# Designing a minibinder against an LpdD-like protein

The target is an LpdD-like chaperone-like domain-containing protein from Oscillospiraceae, or possibly one domain of it.

Target sequence: MEAGSYRVSRSGITLEARAAALDEGLTVTVGGGRSHIGSVAIAQPRPSLRGDGSVSCTCSVWNQPGHKDEAVARPVAERLCRALNTVVVVTAGVHLPGADAAQIEAVERLAEELAEKLLEDQKPAG

Starting binder sequence: QMSYEEAYEEFQRLKARYRRDGDEETFERARELLVEFLRRLFEEHGQDPDAYVRIVRGTDDVMILLAIFLLFYAAATGNGGFKFVDSD

The predicted pose of the binder on its target:
């Protein structure tokens, strides 16, 4: 099993992630440690409802009450699932107590950056 | 045959034990408990019982096992925090 580590930062917020690419799918753990889960997102690929041959996904999400980690877990899971056409499991445990709208926006942009870094690593060389 | 709650409680005991001593047999017991839980849950809802089995058997991270168990336990028991989202 291959594992990679990733870090992205913006506006004083840092996301750290470990990812493992399995034949069966991709797993990603996001946060500053492994003892905390604030959100889980599992994305299942499916043909788009538009019928145009593109890949979409259906995402199952669990949120710890009062936690906003879904702002990381779901967009990462969906982006990777659609791009890789595979099951993606994301856990997010980022400490954001009382986060305001600007901090949530920064976290969402960091989640996009994280997903892009993960996609670059999953692409075949050349 | 364990209830969903009994399976979840046993998983938590196995996870706590694994975190204390790192015993690989305990990790494998926790993994297989999750496999049986998922197969039963999905079969009872007319879904593919093997949908997540290969990921569960492929990961070496107990926190990934916990994440999967948390999500589907919430779905099975109707507890809050679970939702289902289509991206299109």
């Amino acid at each position: 099993m291959e594992a990679g580590s990733y870090r992205v930062s913006r506006s004083g917020i840092t996301l750290e992630a470990r990812a493992a690419a399995l034949d069966e799918g991709l797993t990603v753990t996001v946060g500053g440690g492994r003892s905390h889960i604030g959100s889980v997102a599992i994305a299942q690929p499916r043909p788009s409802l538009r019928g145009d041959g593109s890949v979409s996904c259906t995402c199952s999400v669990w949120n710890q009450p009062g936690h906003k980690d879904e702002a990381v877990a779901r967009p990462v899971a969906e982006r990777l699932c659609r791009a890789l056409n595979t099951v993606v499991v994301v856990t997010a445990g980022v400490h954001l107590p009382g986060a305001d709208a600007a901090q949530i926006e920064a976290v969402e942009r960091l989640a996009e950056e994280l997903a892009e870094k993960l996609l670059e690593d999953q692409k075949p060389a050349g | 045959q364990m209830s969903y709650e009994e399976a979840y409680e046993e998983f938590q005991r196995l996870k706590a034990r694994y975190r204390r001593d790192g015993d690989e047999e305990t990790f494998e017991r926790a993994r297989e408990l999750l496999v049986e839980f998922l197969r039963r849950l999905f079969e009872e809802h007319g879904q593919d019982p093997d949908a997540y089995v290969r990921i569960v058997r492929g990961t070496d991270d107990v926190m990934i096992l916990l994440a999967i168990f948390l999500l589907f336990y919430a779905a099975a028991t109707g507890n809050g925090g679970f939702k289902f989202v289509d991206s299109d």

Every structure and binding effect described here is predicted by computation, and none has been measured.

## Trial 1

Would p.Tyr52Leu with p.Val85Leu help or hurt the starting binder's interaction with the target?

Prediction: Hurt. Binder Tyr52 reaches target Ile42, Gln44 and Val87, whereas the smaller leucine reaches only Ile42. Binder Leu85 keeps valine's contacts, but nearby Lys83 loses its packing against target Val61. Either loss could matter. The starting binder remains the template, the best design so far.

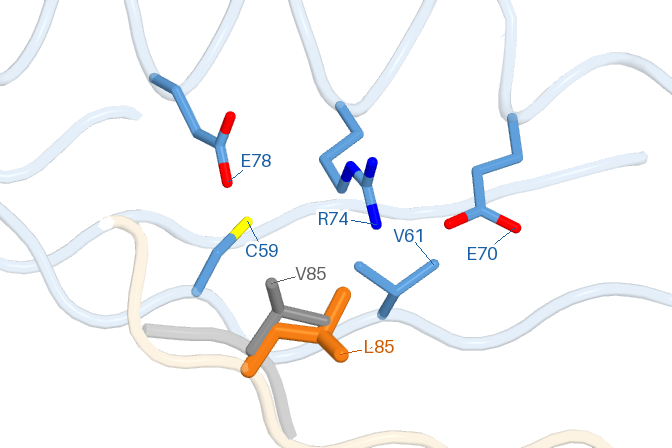
Binder p.Val85Leu near target Cys59, Val61 and Arg74, with the old side chain gray, the new one orange and target residues blue. Here and below, any dashes link polar atoms that lie close in one sampled model; only those that persist from model to model count as bonds in the text.

## Trial 2

Would p.Ile64Asn with p.Phe82Gln be a gain or a loss for binding?

Prediction: A large loss. In the template, Ile64 rests against target Thr27, and Phe82 against target Ser60. Polar amides may cover these surfaces less well than hydrophobic side chains do, but the variant cannot be placed reliably, so its contacts are unknown.

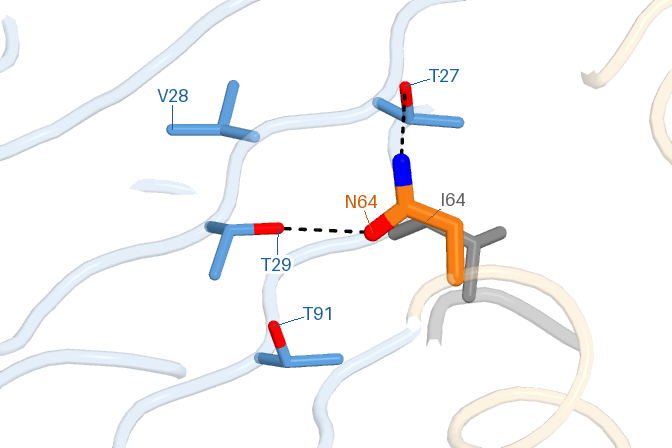
Binder p.Ile64Asn near target Thr27, Thr29 and Thr91.

## Trial 3

Is binding diminished in the variant carrying p.Met63Glu and p.Phe84Arg?

Prediction: No; it is enhanced. On the binder's strand, Arg84 settles against target Thr58, which phenylalanine only grazes. On the binder's fourth helix, Met63 contacts target Arg34, Ser35 and Ile37, while glutamate merely skims the last two. Some packing disappears elsewhere too, so the contacts do not readily explain the gain. Both substitutions enter the template.

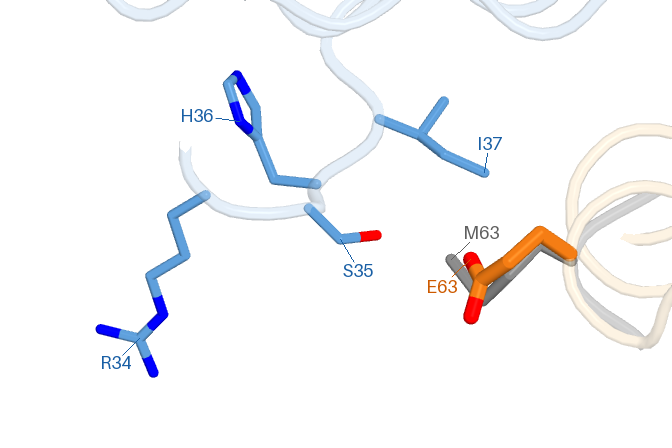
Binder p.Met63Glu near target Arg34, Ser35 and Ile37.

## Trial 4

Do p.Leu71Ile and p.Ser87Asp undermine what the template already does well?

Prediction: No, the variant keeps pace. Like leucine, binder Ile71 fits the largely hydrophobic patch of target Val40, Ile42, Ser60, Val61 and Trp62. Binder Asp87 trades serine's hydrogen bond to target Ser56 for salt bridges with Arg46 and Arg82, perhaps worth little in a loop open to water. Neither substitution is kept.

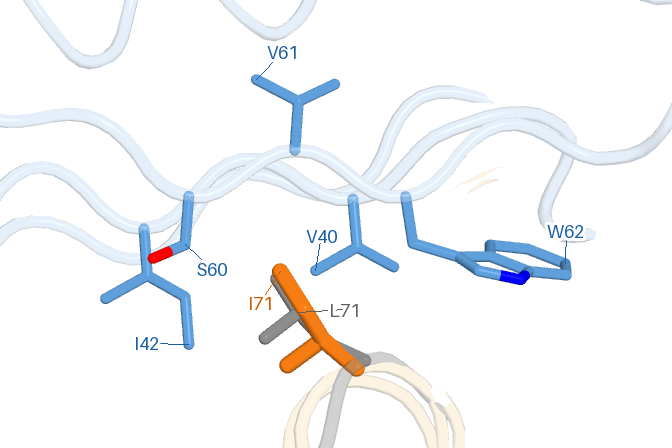
Binder p.Leu71Ile near target Val40, Ile42 and Trp62.

## Trial 5

Would p.Ile64Thr with p.Lys83Asn help or hurt the interaction?

Prediction: Hurt, badly. Threonine offers less hydrophobic surface than binder Ile64 presents to target Thr27, and neutral asparagine cannot reproduce the salt bridge from binder Lys83 to target Glu70. Both explanations are inferred from the template, because the variant has no dependable modelled position.

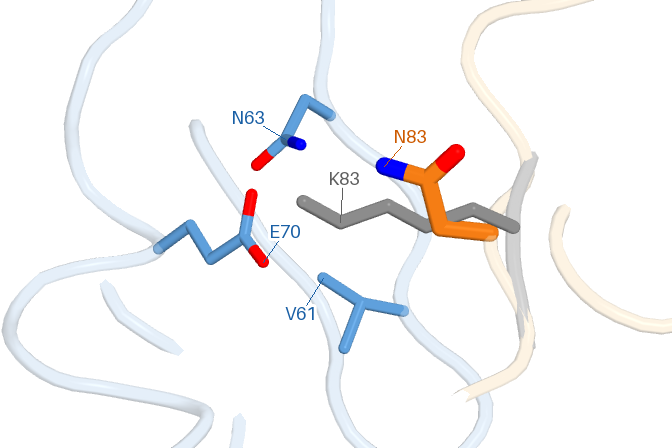
Binder p.Lys83Asn near target Val61, Asn63 and Glu70.

## Trial 6

Would p.Tyr52Phe with p.Val85Ile be a gain or a loss for binding?

Prediction: Neither one. Lacking the hydroxyl, binder Phe52 loses a hydrogen bond to target Gln44 but lies against Ile42, Gln44 and Val87. Binder Ile85 keeps the backbone bond to target Cys59 and adds contact with Val61 and Arg74. Extra packing may offset the lost bond. The template stands.

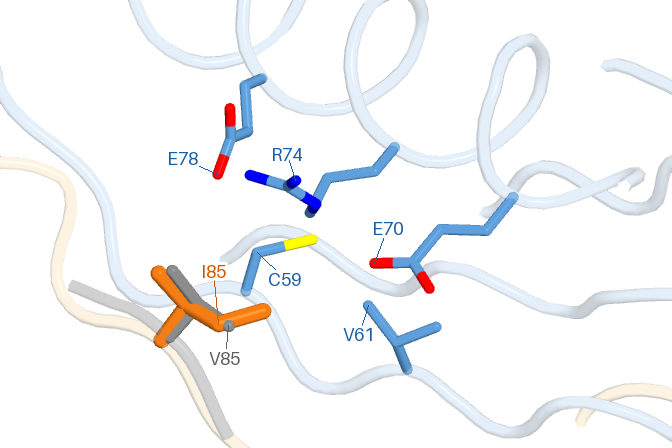
Binder p.Val85Ile near target Cys59, Val61 and Arg74.

## Trial 7

Is binding diminished in the variant carrying p.Asp61His and p.Phe82Leu?

Prediction: Yes, greatly diminished. The template's Asp61 only brushes target Thr29, while its Phe82 covers target Ser60. Leucine may be a poor substitute for the flat ring, although the histidine could also be responsible. The modelled complex is too uncertain to show new contacts.

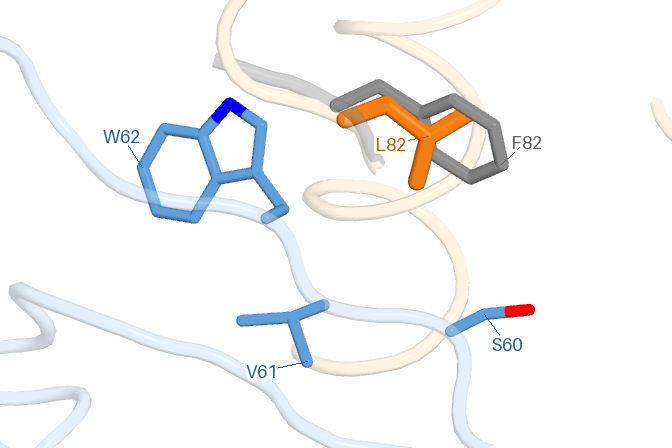
Binder p.Phe82Leu near target Ser60, Val61 and Trp62.

## Trial 8

Do p.Phe82Tyr and p.Ser87Leu undermine the template's hold on the target?

Prediction: No, the variant holds level. Binder Tyr82 keeps a ring against target Ser60 and adds a hydrogen bond to it, consistent with an aromatic preference here. Binder Leu87 lacks serine's hydroxyl but preserves backbone pairing with target Cys57 and reaches Glu78 and Arg82. Neither substitution is carried forward.

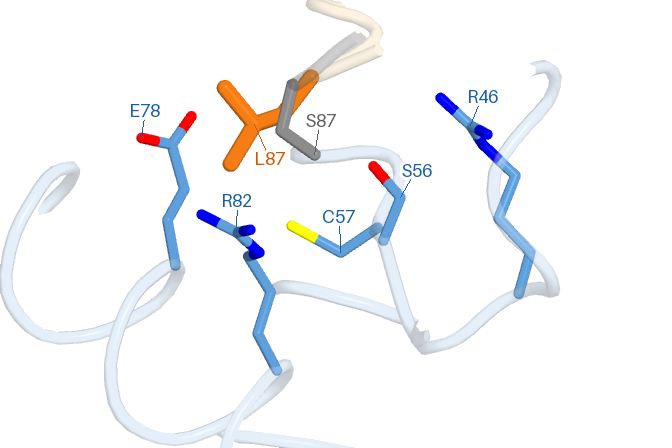
Binder p.Ser87Leu near target Cys57, Glu78 and Arg82.

## Trial 9

Would p.Glu63Arg with p.Lys83Ala help or hurt the interaction?

Prediction: Hurt, by a wide margin. Binder Ala83 retains the backbone bond to target Val61 but loses lysine's packing there and its salt bridge with Glu70. That is a plausible cause, though binder residue 63 also reverses charge and shifts from the edge of target Ser35 and Ile37 to Thr29.

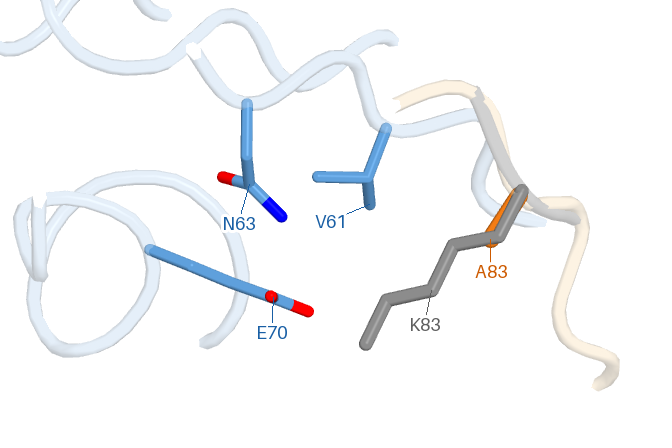
Binder p.Lys83Ala near target Val61, Asn63 and Glu70.

## Trial 10

Would p.Ile68Glu with p.Phe72Asn be a gain or a loss for binding?

Prediction: A heavy loss. Binder Ile68 and Phe72 make only glancing contact with target Ile42, and Ile68 also with Val89. A charge and an amide may be costly beside this hydrophobic surface, or may unsettle the binder's fold. No trustworthy arrangement emerges to distinguish these ideas.

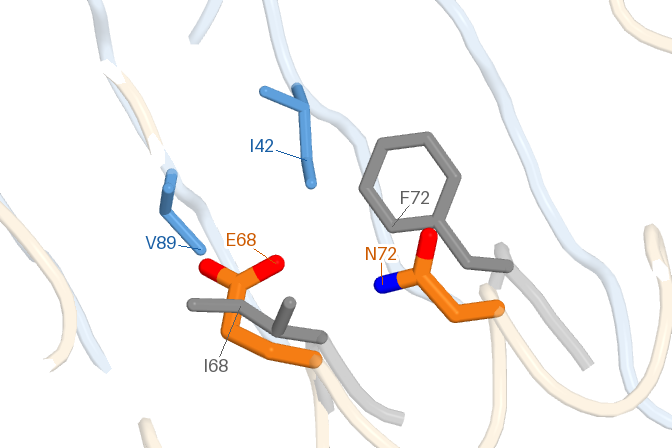
Binder p.Ile68Glu and p.Phe72Asn, laid onto the template's pose, near target Ile42 and Val89.

## Trial 11

Is binding diminished in the variant carrying p.Leu71Trp and p.Lys83Ser?

Prediction: Yes, sharply. Binder Leu71 nestles among target Val40, Ile42 and Trp62, where tryptophan may be too bulky. Serine at binder position 83 removes the charge that pairs with target Glu70. Either might suffice, and the variant's placement is unresolved.

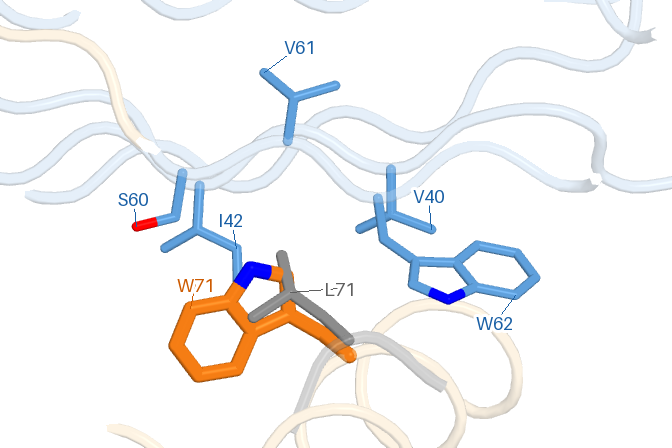
Binder p.Leu71Trp near target Val40, Ile42 and Trp62.

## Trial 12

Do p.Ile55Phe and p.Arg84Leu undermine what the template does well?

Prediction: Yes, severely. Binder Ile55 touches target Val87 and Val89, and phenylalanine extends that footprint to Leu22, Glu24, Gly25 and Thr27. Binder Leu84 meets target Ser60 where arginine meets Thr58. Crowding by the ring or removal of the arginine may be costly; a wider footprint need not mean a better fit.

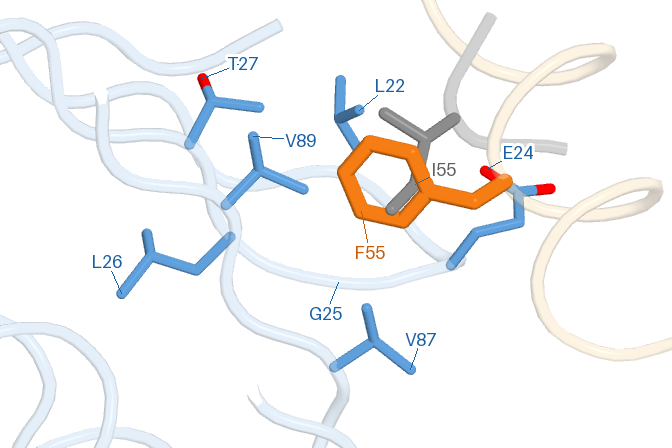
Binder p.Ile55Phe near target Leu22, Glu24, Val87 and Val89.

## Trial 13

Would p.Ile64Met with p.Phe82Glu help or hurt the interaction?

Prediction: Hurt, greatly. A flexible chain replaces the branched one facing target Thr27, and a carboxylate replaces the ring over target Ser60. New contacts cannot be assigned with confidence. The result again fits an aromatic preference at binder position 82, without isolating it.

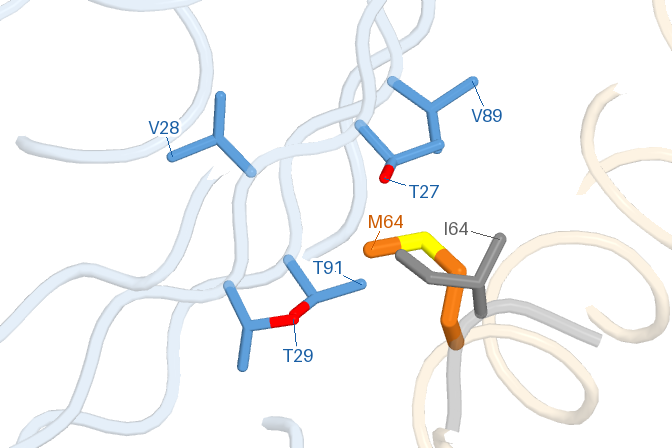
Binder p.Ile64Met near target Thr27, Thr29 and Val89.

## Trial 14

Would p.Ala67Gly with p.Gly81Asn be a gain or a loss for binding?

Prediction: A gain. Binder Asn81 keeps glycine's backbone bond to target Asn63 and adds contact with Pro65. Binder Gly67 gives up alanine's packing against target Val40, leaving only faint contact. The new loop contact may help, or losing the methyl group may let the helix settle. Both substitutions join the template.

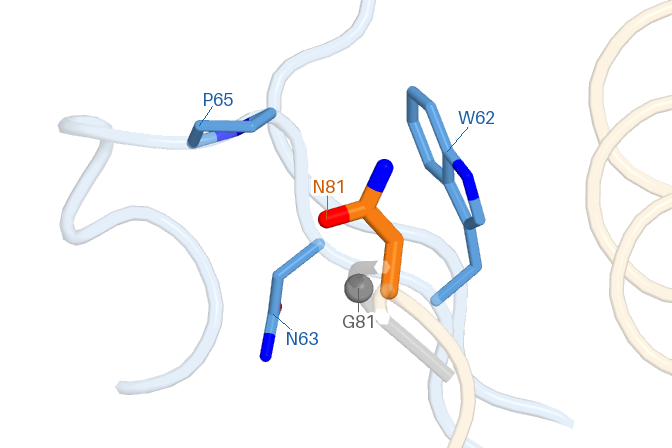
Binder p.Gly81Asn near target Trp62, Asn63 and Pro65.

## Trial 15

Is binding diminished in the variant carrying p.Val85Ile and p.Ser87Asp?

Prediction: No, it is about the same. Binder Ile85 adds contact with target Arg74, and binder Asp87 again exchanges the hydrogen bond to target Ser56 for salt bridges with Arg46 and Arg82. Backbone bonds to target Cys59 and Cys57 persist and may matter more than these side chains. The template is unchanged.

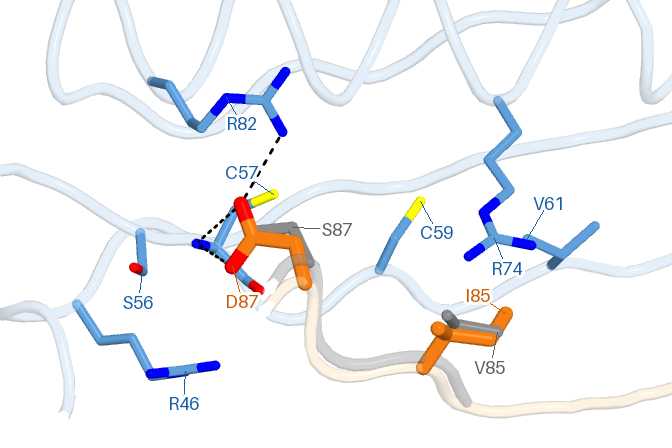
Binder p.Ser87Asp and p.Val85Ile near target Arg46, Cys57, Cys59, Arg74 and Arg82.

## Trial 16

Do p.Ile55Val and p.Glu63Pro undermine the template's fit to the target?

Prediction: Yes, they undermine it. Binder Ile55 spans target Leu22, Glu24 and Val87, while the shorter valine retains only Leu22. Binder Pro63 meets target Thr29 instead of Ile37 and may distort its helix. Binder Leu70 also loses target Ile37, and binder Arg84 its hydrogen bond to target Ser60.

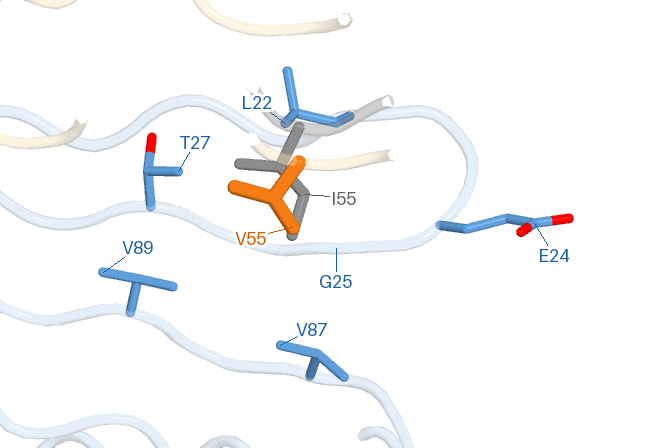
Binder p.Ile55Val near target Leu22, Glu24 and Val87.

## What this target wants from a binder

The best design comes from trial 14 and carries p.Met63Glu, p.Ala67Gly, p.Gly81Asn and p.Phe84Arg. It is predicted to bind far better than the start, with a confidently modelled interface.

Final binder sequence: QMSYEEAYEEFQRLKARYRRDGDEETFERARELLVEFLRRLFEEHGQDPDAYVRIVRGTDDVEILLGIFLLFYAAATGNGNFKRVDSD

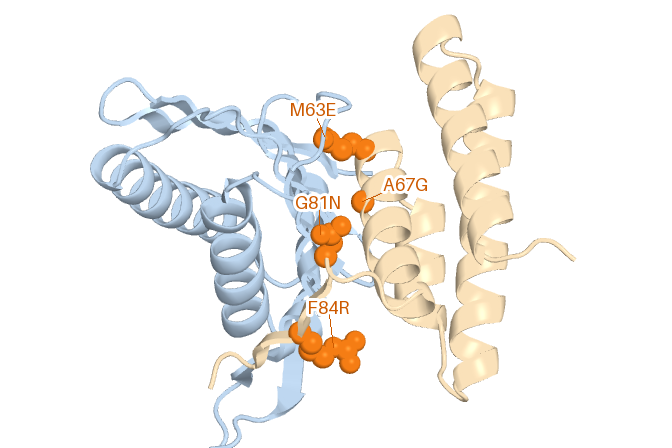
The whole final complex, with the target pale blue, the binder pale orange and side chains that differ from the start as orange spheres.

The predictions favor a binder strand whose backbone, with its flanking loops, pairs positions 81, 83, 85 and 87 with target Asn63, Val61, Cys59 and Cys57. Along it, they favor an aromatic ring at 82 over target Ser60 and lysine at 83 opposite target Glu70. Binder position 85 accepts valine or isoleucine, and 87 accepts serine, aspartate or leucine. Binder Asp86 and Asp88, never varied, form salt bridges with target Arg46.

From the binder's helices, the predictions favor fitted hydrophobic side chains: leucine or isoleucine at 71 against target Val40, Ile42 and Trp62, a ring at 52, isoleucine at 55 and 64, and nonpolar residues at 68 and 72. Binder Glu63 with Arg84, and Gly67 with Asn81, are favored as pairs.

Because every substitution comes with a partner, single-position preferences remain inferences. With that caution, the predictions argue against removing the binder's ring at 82 or lysine at 83, making 64, 68 or 72 polar, putting bulky rings at 55 or 71, and placing proline at 63.